Q: What chemical problem does this site pose?

A: The target, an Fe/B12 periplasmic-binding domain-containing protein from Streptomycetaceae, mixes acidic, basic and greasy side chains on one surface. A binder must cover the greasy patches while giving buried polar groups partners to replace water. Every structure and outcome here is computed, and none is measured.

Q: The target sequence is: MPPQITRRALLAGLGGAALAACAGPGSGTPTADSATDTPPPAGPRVVTLDTAELDSAMTLGITPVGAARAPADSGLPDYWSASRLAQITLVGEVGSPDTALIRRLKPDLILGSQVRDAAHYETLRRIAPTLLTATTGHPWKANFQQHAQALGRQAAADAVTAAYQRHTGQVAEALGPSGRRISLVRFVENAPVRLYARQNFLATLLDDVQLSRPDQQNAAQFAVEVPADQIARADGDVLLYAVYGDPDAAGATATLASPGWQALSAVKAHRAFPVSDQLWFQGIGYTGANAVLDELQHLLGA

The starting minibinder, 72 residues long, is: MEELISEKIEEIAEKVRFLLRHRGAEAARQFFRRQMSKFTYEQLVEVFLKVQKENDDDFKDEDLKRFKLFFR

Modelled complex:
Amino acid sequence: MPPQITRRALLAGLGGAALAACAGPGSGTPTADSATDTPPPAGPRVVTLDTAELDSAMTLGITPVGAARAPADSGLPDYWSASRLAQITLVGEVGSPDTALIRRLKPDLILGSQVRDAAHYETLRRIAPTLLTATTGHPWKANFQQHAQALGRQAAADAVTAAYQRHTGQVAEALGPSGRRISLVRFVENAPVRLYARQNFLATLLDDVQLSRPDQQNAAQFAVEVPADQIARADGDVLLYAVYGDPDAAGATATLASPGWQALSAVKAHRAFPVSDQLWFQGIGYTGANAVLDELQHLLGA
Amino acid sequence: MEELISEKIEEIAEKVRFLLRHRGAEAARQFFRRQMSKFTYEQLVEVFLKVQKENDDDFKDEDLKRFKLFFR
């Protein structure tokens, strides 16, 4: 009896469905993951057009009324609690939002980016005030500040930023100076393998905790794309990889079974780790960042 | 040098628009992918924005959608 309750409390992050009278997800009955149990303040009705804007809103205590999903995923990123995700209407796909459904949701604010949504901006702004940052990914900290201003949550954003800074300091200290070069590999449905370089979300996290990059991934670029027969270029001291979309169509199934993959020094040393694409490559924001830092410390720590 | 880079960015954007209009998203993405090693992230984002801003209704929605996801 106590161990069962302790397990739910121990899993306070996103553990278990909390039930009062109903069994359904998103019942609105918070569990141990609501340490304060204070109802969030009433906030604007927000629509988010990509996972970065979703992370900003959710991190600031605002559950959107609508959100677009990544086209290759069946739903929104699952590092969020099922109860919060159940409150969100899917409003089409990233880059192709359902503007008619968005209008019916009567949002107070729409958050997106120019790289995804510029073609729809005039339609969107006739529905509600619409903030489009230039891009996502690499400028995620500056974007978060813009989102916080638009949401009227600047004080919460200051607290989030300060906590992240303490967290990066703790992780950097726990890992210590090592010189380990961290390879970032993404298998992408119907595309070549991506070796992420320095101008992306994950590279900023590695910089914040003072981890190094393989030389071939250390350019001031977003990524380098390589054919599967050049997978040797993915090597590093530690290799973190994810799959976006169908593993067969991404070439992951064939590559992970190939002699080229098995020959990688990181693979032979048992330092090639699968990671969640929805968290690591799509979780662009402070909640995703903090969860990635925890996984980094676990994977790389003693 | 800045003027030459700006002219090149516009040329690339025009080529991407041509490919999206006449050959489809895969051809446009392959051409754009070949530019990734030649330009900074910010320059490539500028190309990306120019392509979207000047392509109102001439493309299939599916082709533009697939192109929009390149930096994802």

Each round changes the binder and compares it with the best design so far. What do R33Q and L49M do?

A: They are predicted to be harmless, with no real gain, and are not kept. In binder helix 2, glutamine gives up R33's salt bridge to target E225 and its contact with P192, but hydrogen-bonds to the E225 backbone, which may compensate. In helix 3, methionine still touches target Q114 but loses V115.

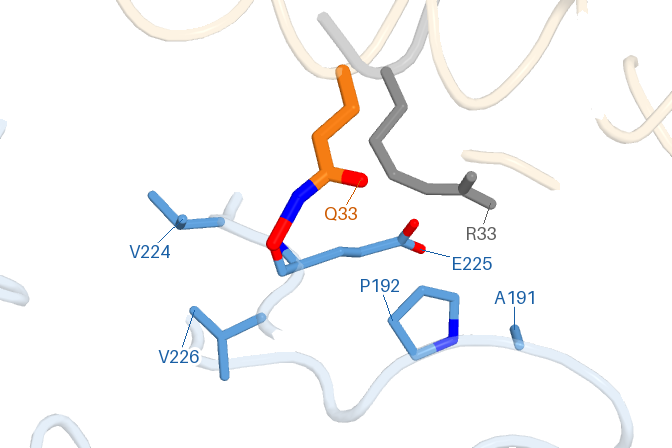
R33Q near target P192 and E225, with the old side chain gray, the new one orange and target residues blue. Only one of the repeated predictions is pictured each time, with dashes for its possible hydrogen bonds; the text goes by what most predictions agree on, which may be fewer bonds.

Q: What about F39P, E42D, Q52N and R72M?

A: Computed binding goes down. R72, the binder's last residue, forms a salt bridge with target D50 and hydrogen bonds with T51 and Q282, which methionine's side chain cannot replace. Q52 in helix 3 reaches the target's V115 backbone, perhaps too far for asparagine, while F39 and E42 contribute little contact. The variant has no reliable placement, so these explanations are inferences.

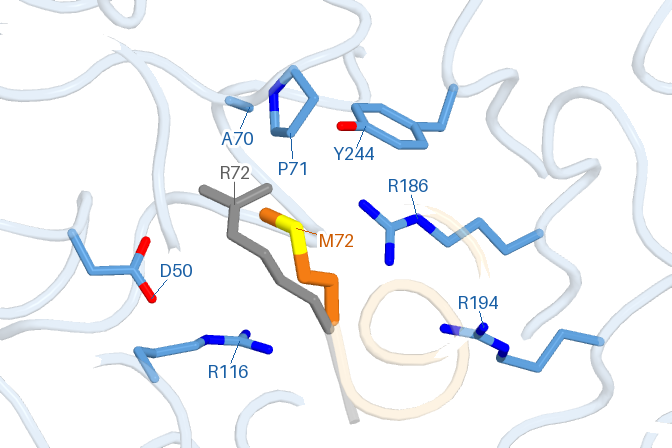
R72M with target D50, R116 and R186.

Q: And Y41I with R72L?

A: The pair is expected to hurt. Y41, in binder helix 3, hydrogen-bonds to target T135 and the T136 backbone and rests against Q199 and F222. Both replacements are pure hydrocarbon, so neither can supply the old side-chain hydrogen bonds. Where the binder would sit is uncertain.

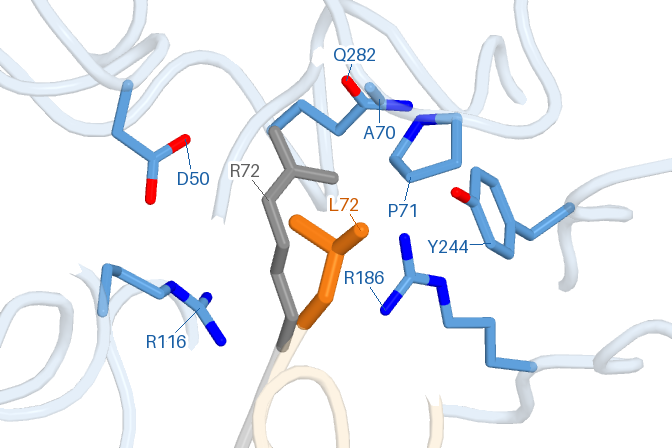
R72L with target D50, R116 and Q282.

Q: How do Y41M and R72D fare?

A: They are inferior by the score, with no dependable pose. Methionine lacks tyrosine's ring and hydroxyl. Aspartate might seem to suit target R116 and R186, which lie close to binder R72, but it is short and could repel target D50.

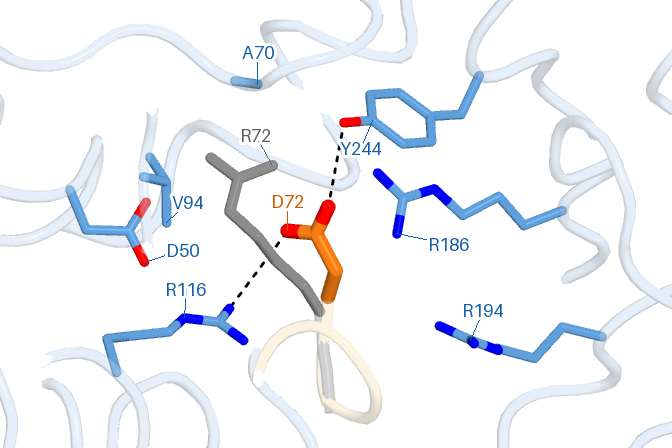
R72D with target D50, R116 and R186.

Q: What happens with M36V, K65Y, F70E and R72D?

A: This set is predicted to be harmful, and its placement is unresolved. Besides reversing the charge at binder position 72, it removes the charge that K65, in helix 5, pairs with target E93. It also shortens M36, which lies against target A223, and adds an acid at F70, whose backbone bonds to target R194.

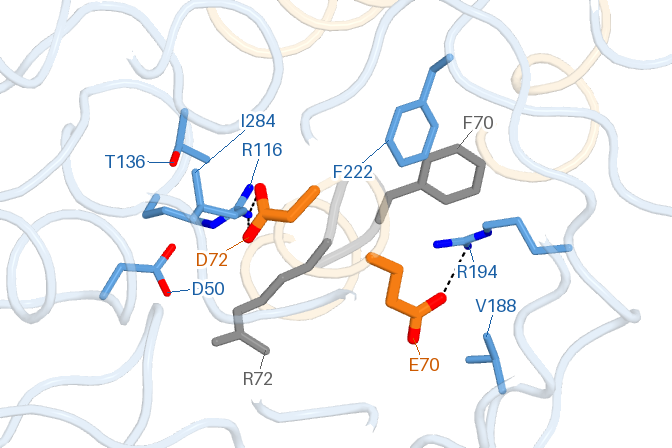
R72D and F70E with target D50, R116 and R194.

Q: What does Y41L with R72S give?

A: Lower computed binding, and no trustworthy pose. Leucine drops the tyrosine hydroxyl near target T135. Serine is polar, but probably too short to reach target D50 or cover A70 and V94 as arginine does. Either change could be responsible.

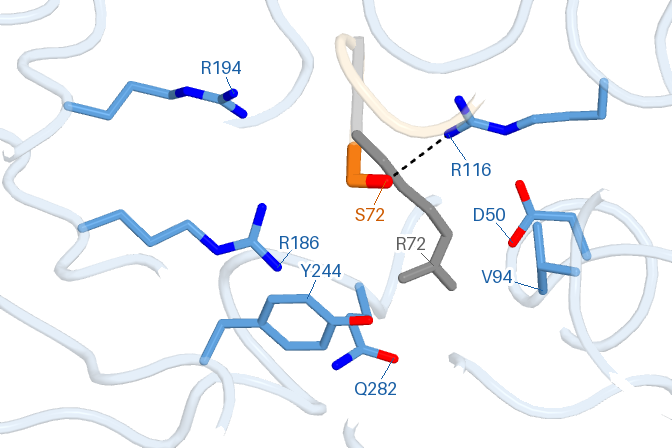
R72S with target D50, V94 and Q282.

Q: How about R33Y, L49K, K65T and F70H?

A: Computed binding goes down sharply. The binder loses the charges that pair with target E225 and E93, and puts a lysine where leucine covers target V115. Histidine could in principle keep F70's backbone bond. Without a credible pose, the cost cannot be divided among them.

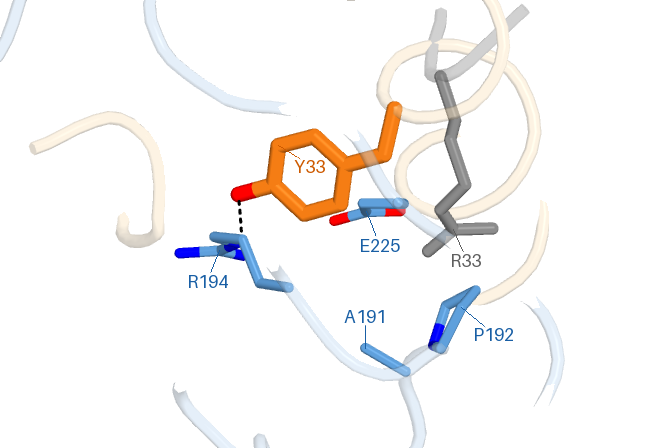
R33Y with target P192, R194 and E225.

Q: And F70Y with R72S?

A: By the score, this variant is inferior, and it finds no clear position. Tyrosine only adds a hydroxyl to a binder residue that meets target R194 through its backbone. Losing arginine's bonds to target D50, T51 and Q282 seems the likelier cause.

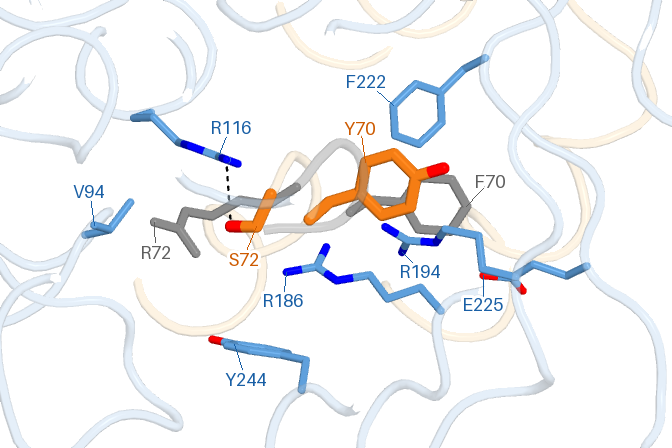
R72S and F70Y with target R116, R186 and R194.

Q: What comes of Y41Q and L49H?

A: They are expected to hurt. Both make binder helix 3 more polar where it rests on the target, at F222 for Y41 and at Q114 and V115 for L49. Poorer greasy contact is plausible, though the model offers no firm pose to confirm it.

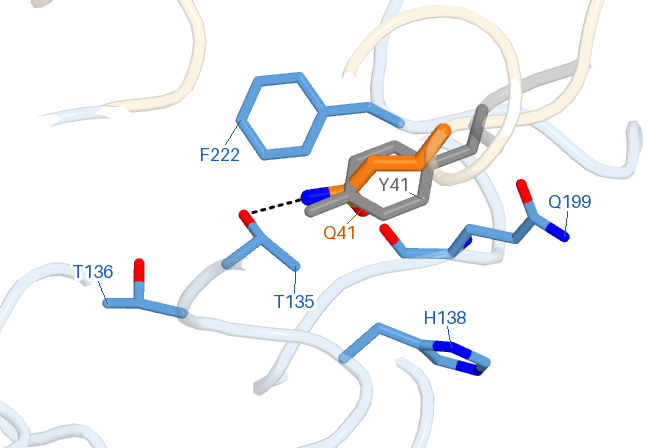
Y41Q with target T135, Q199 and F222.

Q: What about T40W with L49H?

A: The pair is predicted to be very harmful, leaving the binder's position in doubt. T40 sits in a binder loop without lasting target contact, so the old contacts say little about tryptophan there. Histidine again replaces the leucine against target V115, making it a shared suspect.

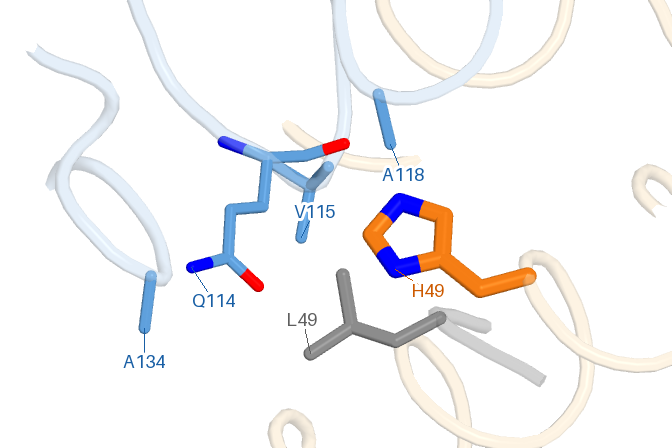
L49H, overlaid on the earlier design's pose, with target Q114 and V115.

Q: And M36F, F39N, K65V and R72M?

A: Computed binding goes down, with no settled pose. The binder loses the charges facing target E93 and D50. Phenylalanine also brings a rigid ring where M36 meets target A223, while loop residue F39 has no regular contact to lose.

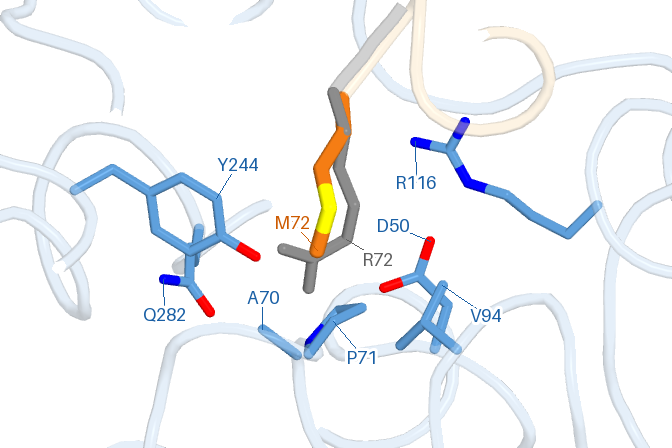
R72M with target D50, V94 and Q282.

Q: What do F48H and F70V do?

A: They are predicted to be helpful, and this becomes the best design so far. In helix 3, histidine touches target V115 as phenylalanine did, and valine keeps the backbone bond to target R194, so neither ring appears essential. Elsewhere, binder S37 and E42 gain hydrogen bonds to target Q221 and Q199, and Y41 reaches target H138. Binder R33 and M36 lose contact with target P192 and A223. A small repositioning may explain the gain, but the changed residues' own contacts do not.

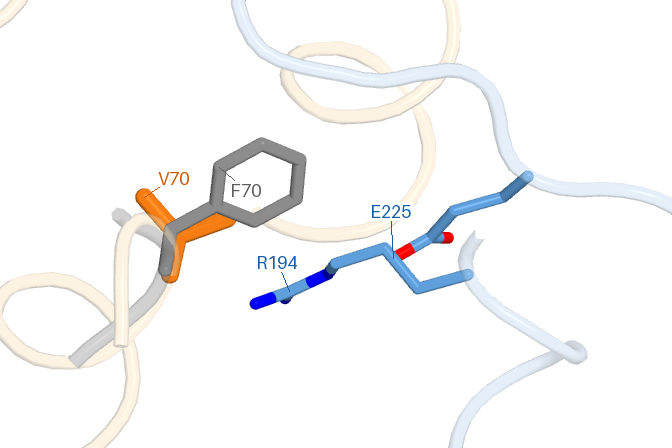
F70V with target R194 and E225.

Q: With those carried forward, how do Y41H and V45S fare?

A: They are far inferior by the score, and cannot be placed reliably. Both binder positions rest on target T135, and Y41 also covers H138, Q199 and F222. Smaller, more polar side chains may leave this patch poorly covered.

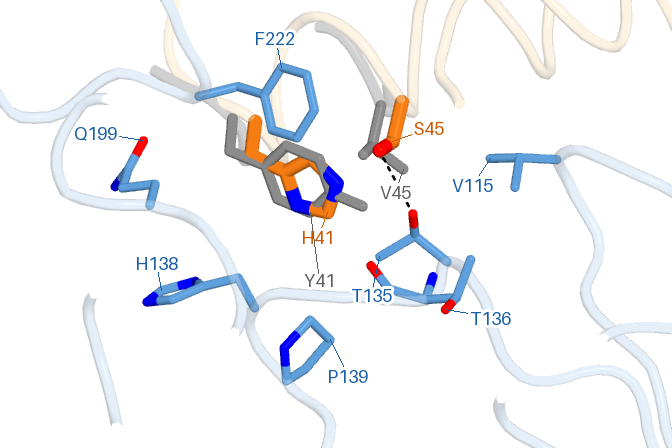
Y41H and V45S with target T135, H138 and F222.

Q: What about F39M, V45Q, L49Y and L69A?

A: These are expected to hurt badly. F39 only grazes the target, but the others have closer contacts: V45 with target T135, L49 with Q114 and V115, and L69, in helix 5, with P71 and V94. Larger side chains may crowd the first two spots, and alanine may leave a gap at the third. No convincing pose is available to check.

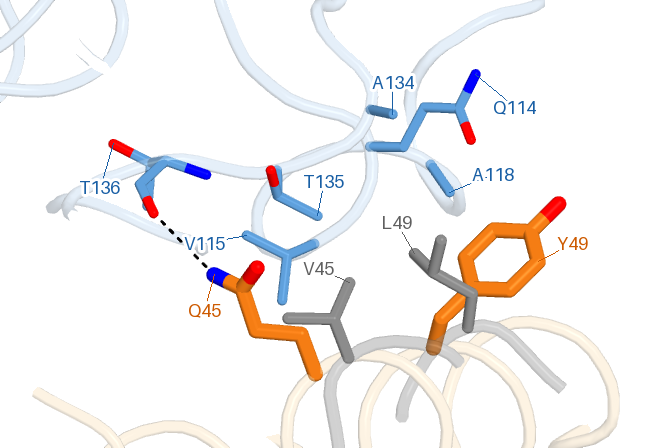
V45Q and L49Y with target Q114, V115 and T135.

Q: And K68S with R72S?

A: Computed binding goes down steeply, and the pose is uncertain. Binder K68, in helix 5, lies along target G95 and R116 and hydrogen-bonds to the G95 backbone and H120. Serine probably cannot span those distances, or reach target D50 from position 72.

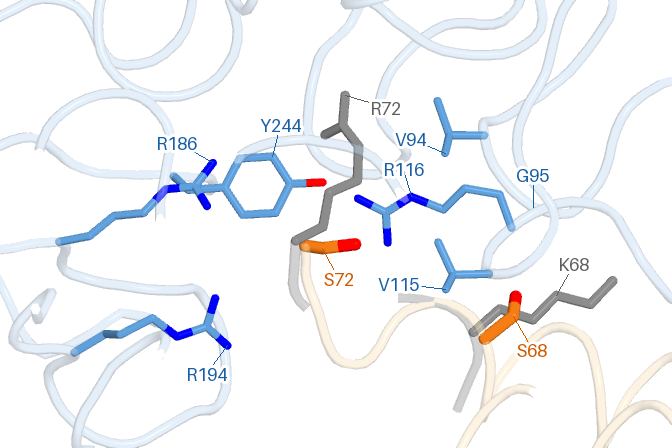
R72S and K68S with target G95, R116 and R186.

Q: What happens with Y41L, D56K, D61N and E62D?

A: Computed binding goes up greatly, and all four are kept. Leucine loses tyrosine's contacts with target T135, T136 and F222, but still rests on H138 and Q199 and keeps the backbone bond to Q199. Loop residue D62 gains a hydrogen bond to target S96. K56, in helix 4, just brushes target A119, and N61 makes no lasting contact. Binder K60 and F71 newly touch target A119 and V115, while K68 loses its bond to target H120.

No change can be credited alone. Still, Y41L appears both here and in the earlier loss with R72S, which points toward the missing arginine in that round, although the backgrounds differ.

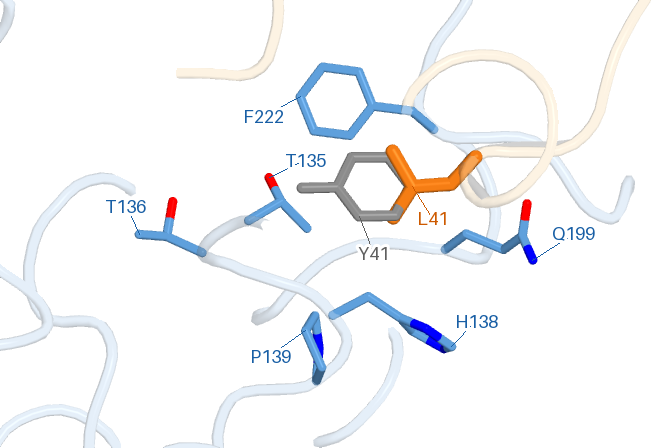
Y41L with target H138, Q199 and F222.

Q: Which design is best overall?

A: The one just described. It carries Y41L, F48H, D56K, D61N, E62D and F70V, is far superior to the start by the score, and has a confidently predicted interface.

Its sequence is: MEELISEKIEEIAEKVRFLLRHRGAEAARQFFRRQMSKFTLEQLVEVHLKVQKENKDDFKNDDLKRFKLVFR

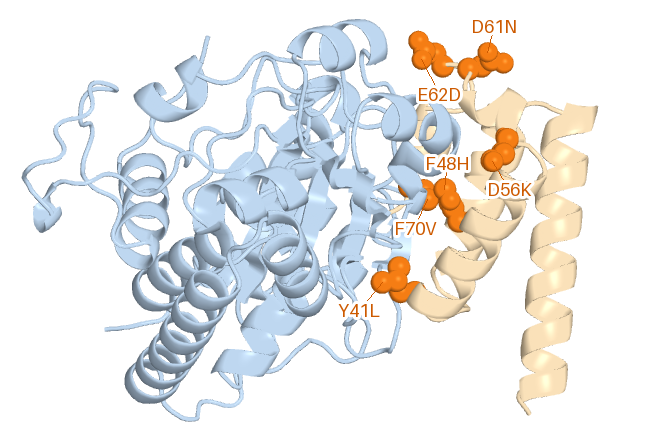
The final complex, with the target pale blue, the binder pale orange and side chains that differ from the start as orange spheres.

Q: What does this target want from a binder?

A: The predictions favor arginine at binder position 72, long enough to reach target D50, T51 and Q282 despite the positive charges nearby. Every variant replacing it has lower computed binding, though it is never changed alone. They also favor keeping lysines at 65 and 68, facing target E93 and G95.

Greasy side chains suit binder positions 45, 49 and 69, against target T135, V115, and P71 with V94. Methionine is tolerated at 49, whereas variants with histidine, lysine or tyrosine there are predicted to bind worse. Position 41 accepts tyrosine or leucine against target H138 and Q199. The best design also uses binder E42, Q52 and D62 for hydrogen bonds to target Q199, the V115 backbone and S96.

There is more freedom at binder position 33, which accepts glutamine, at 48, which accepts histidine, and at 70, where valine preserves the backbone bond. The predictions argue against removing the terminal arginine, shortening the lysines, or making the greasy contacts at 45 and 49 polar.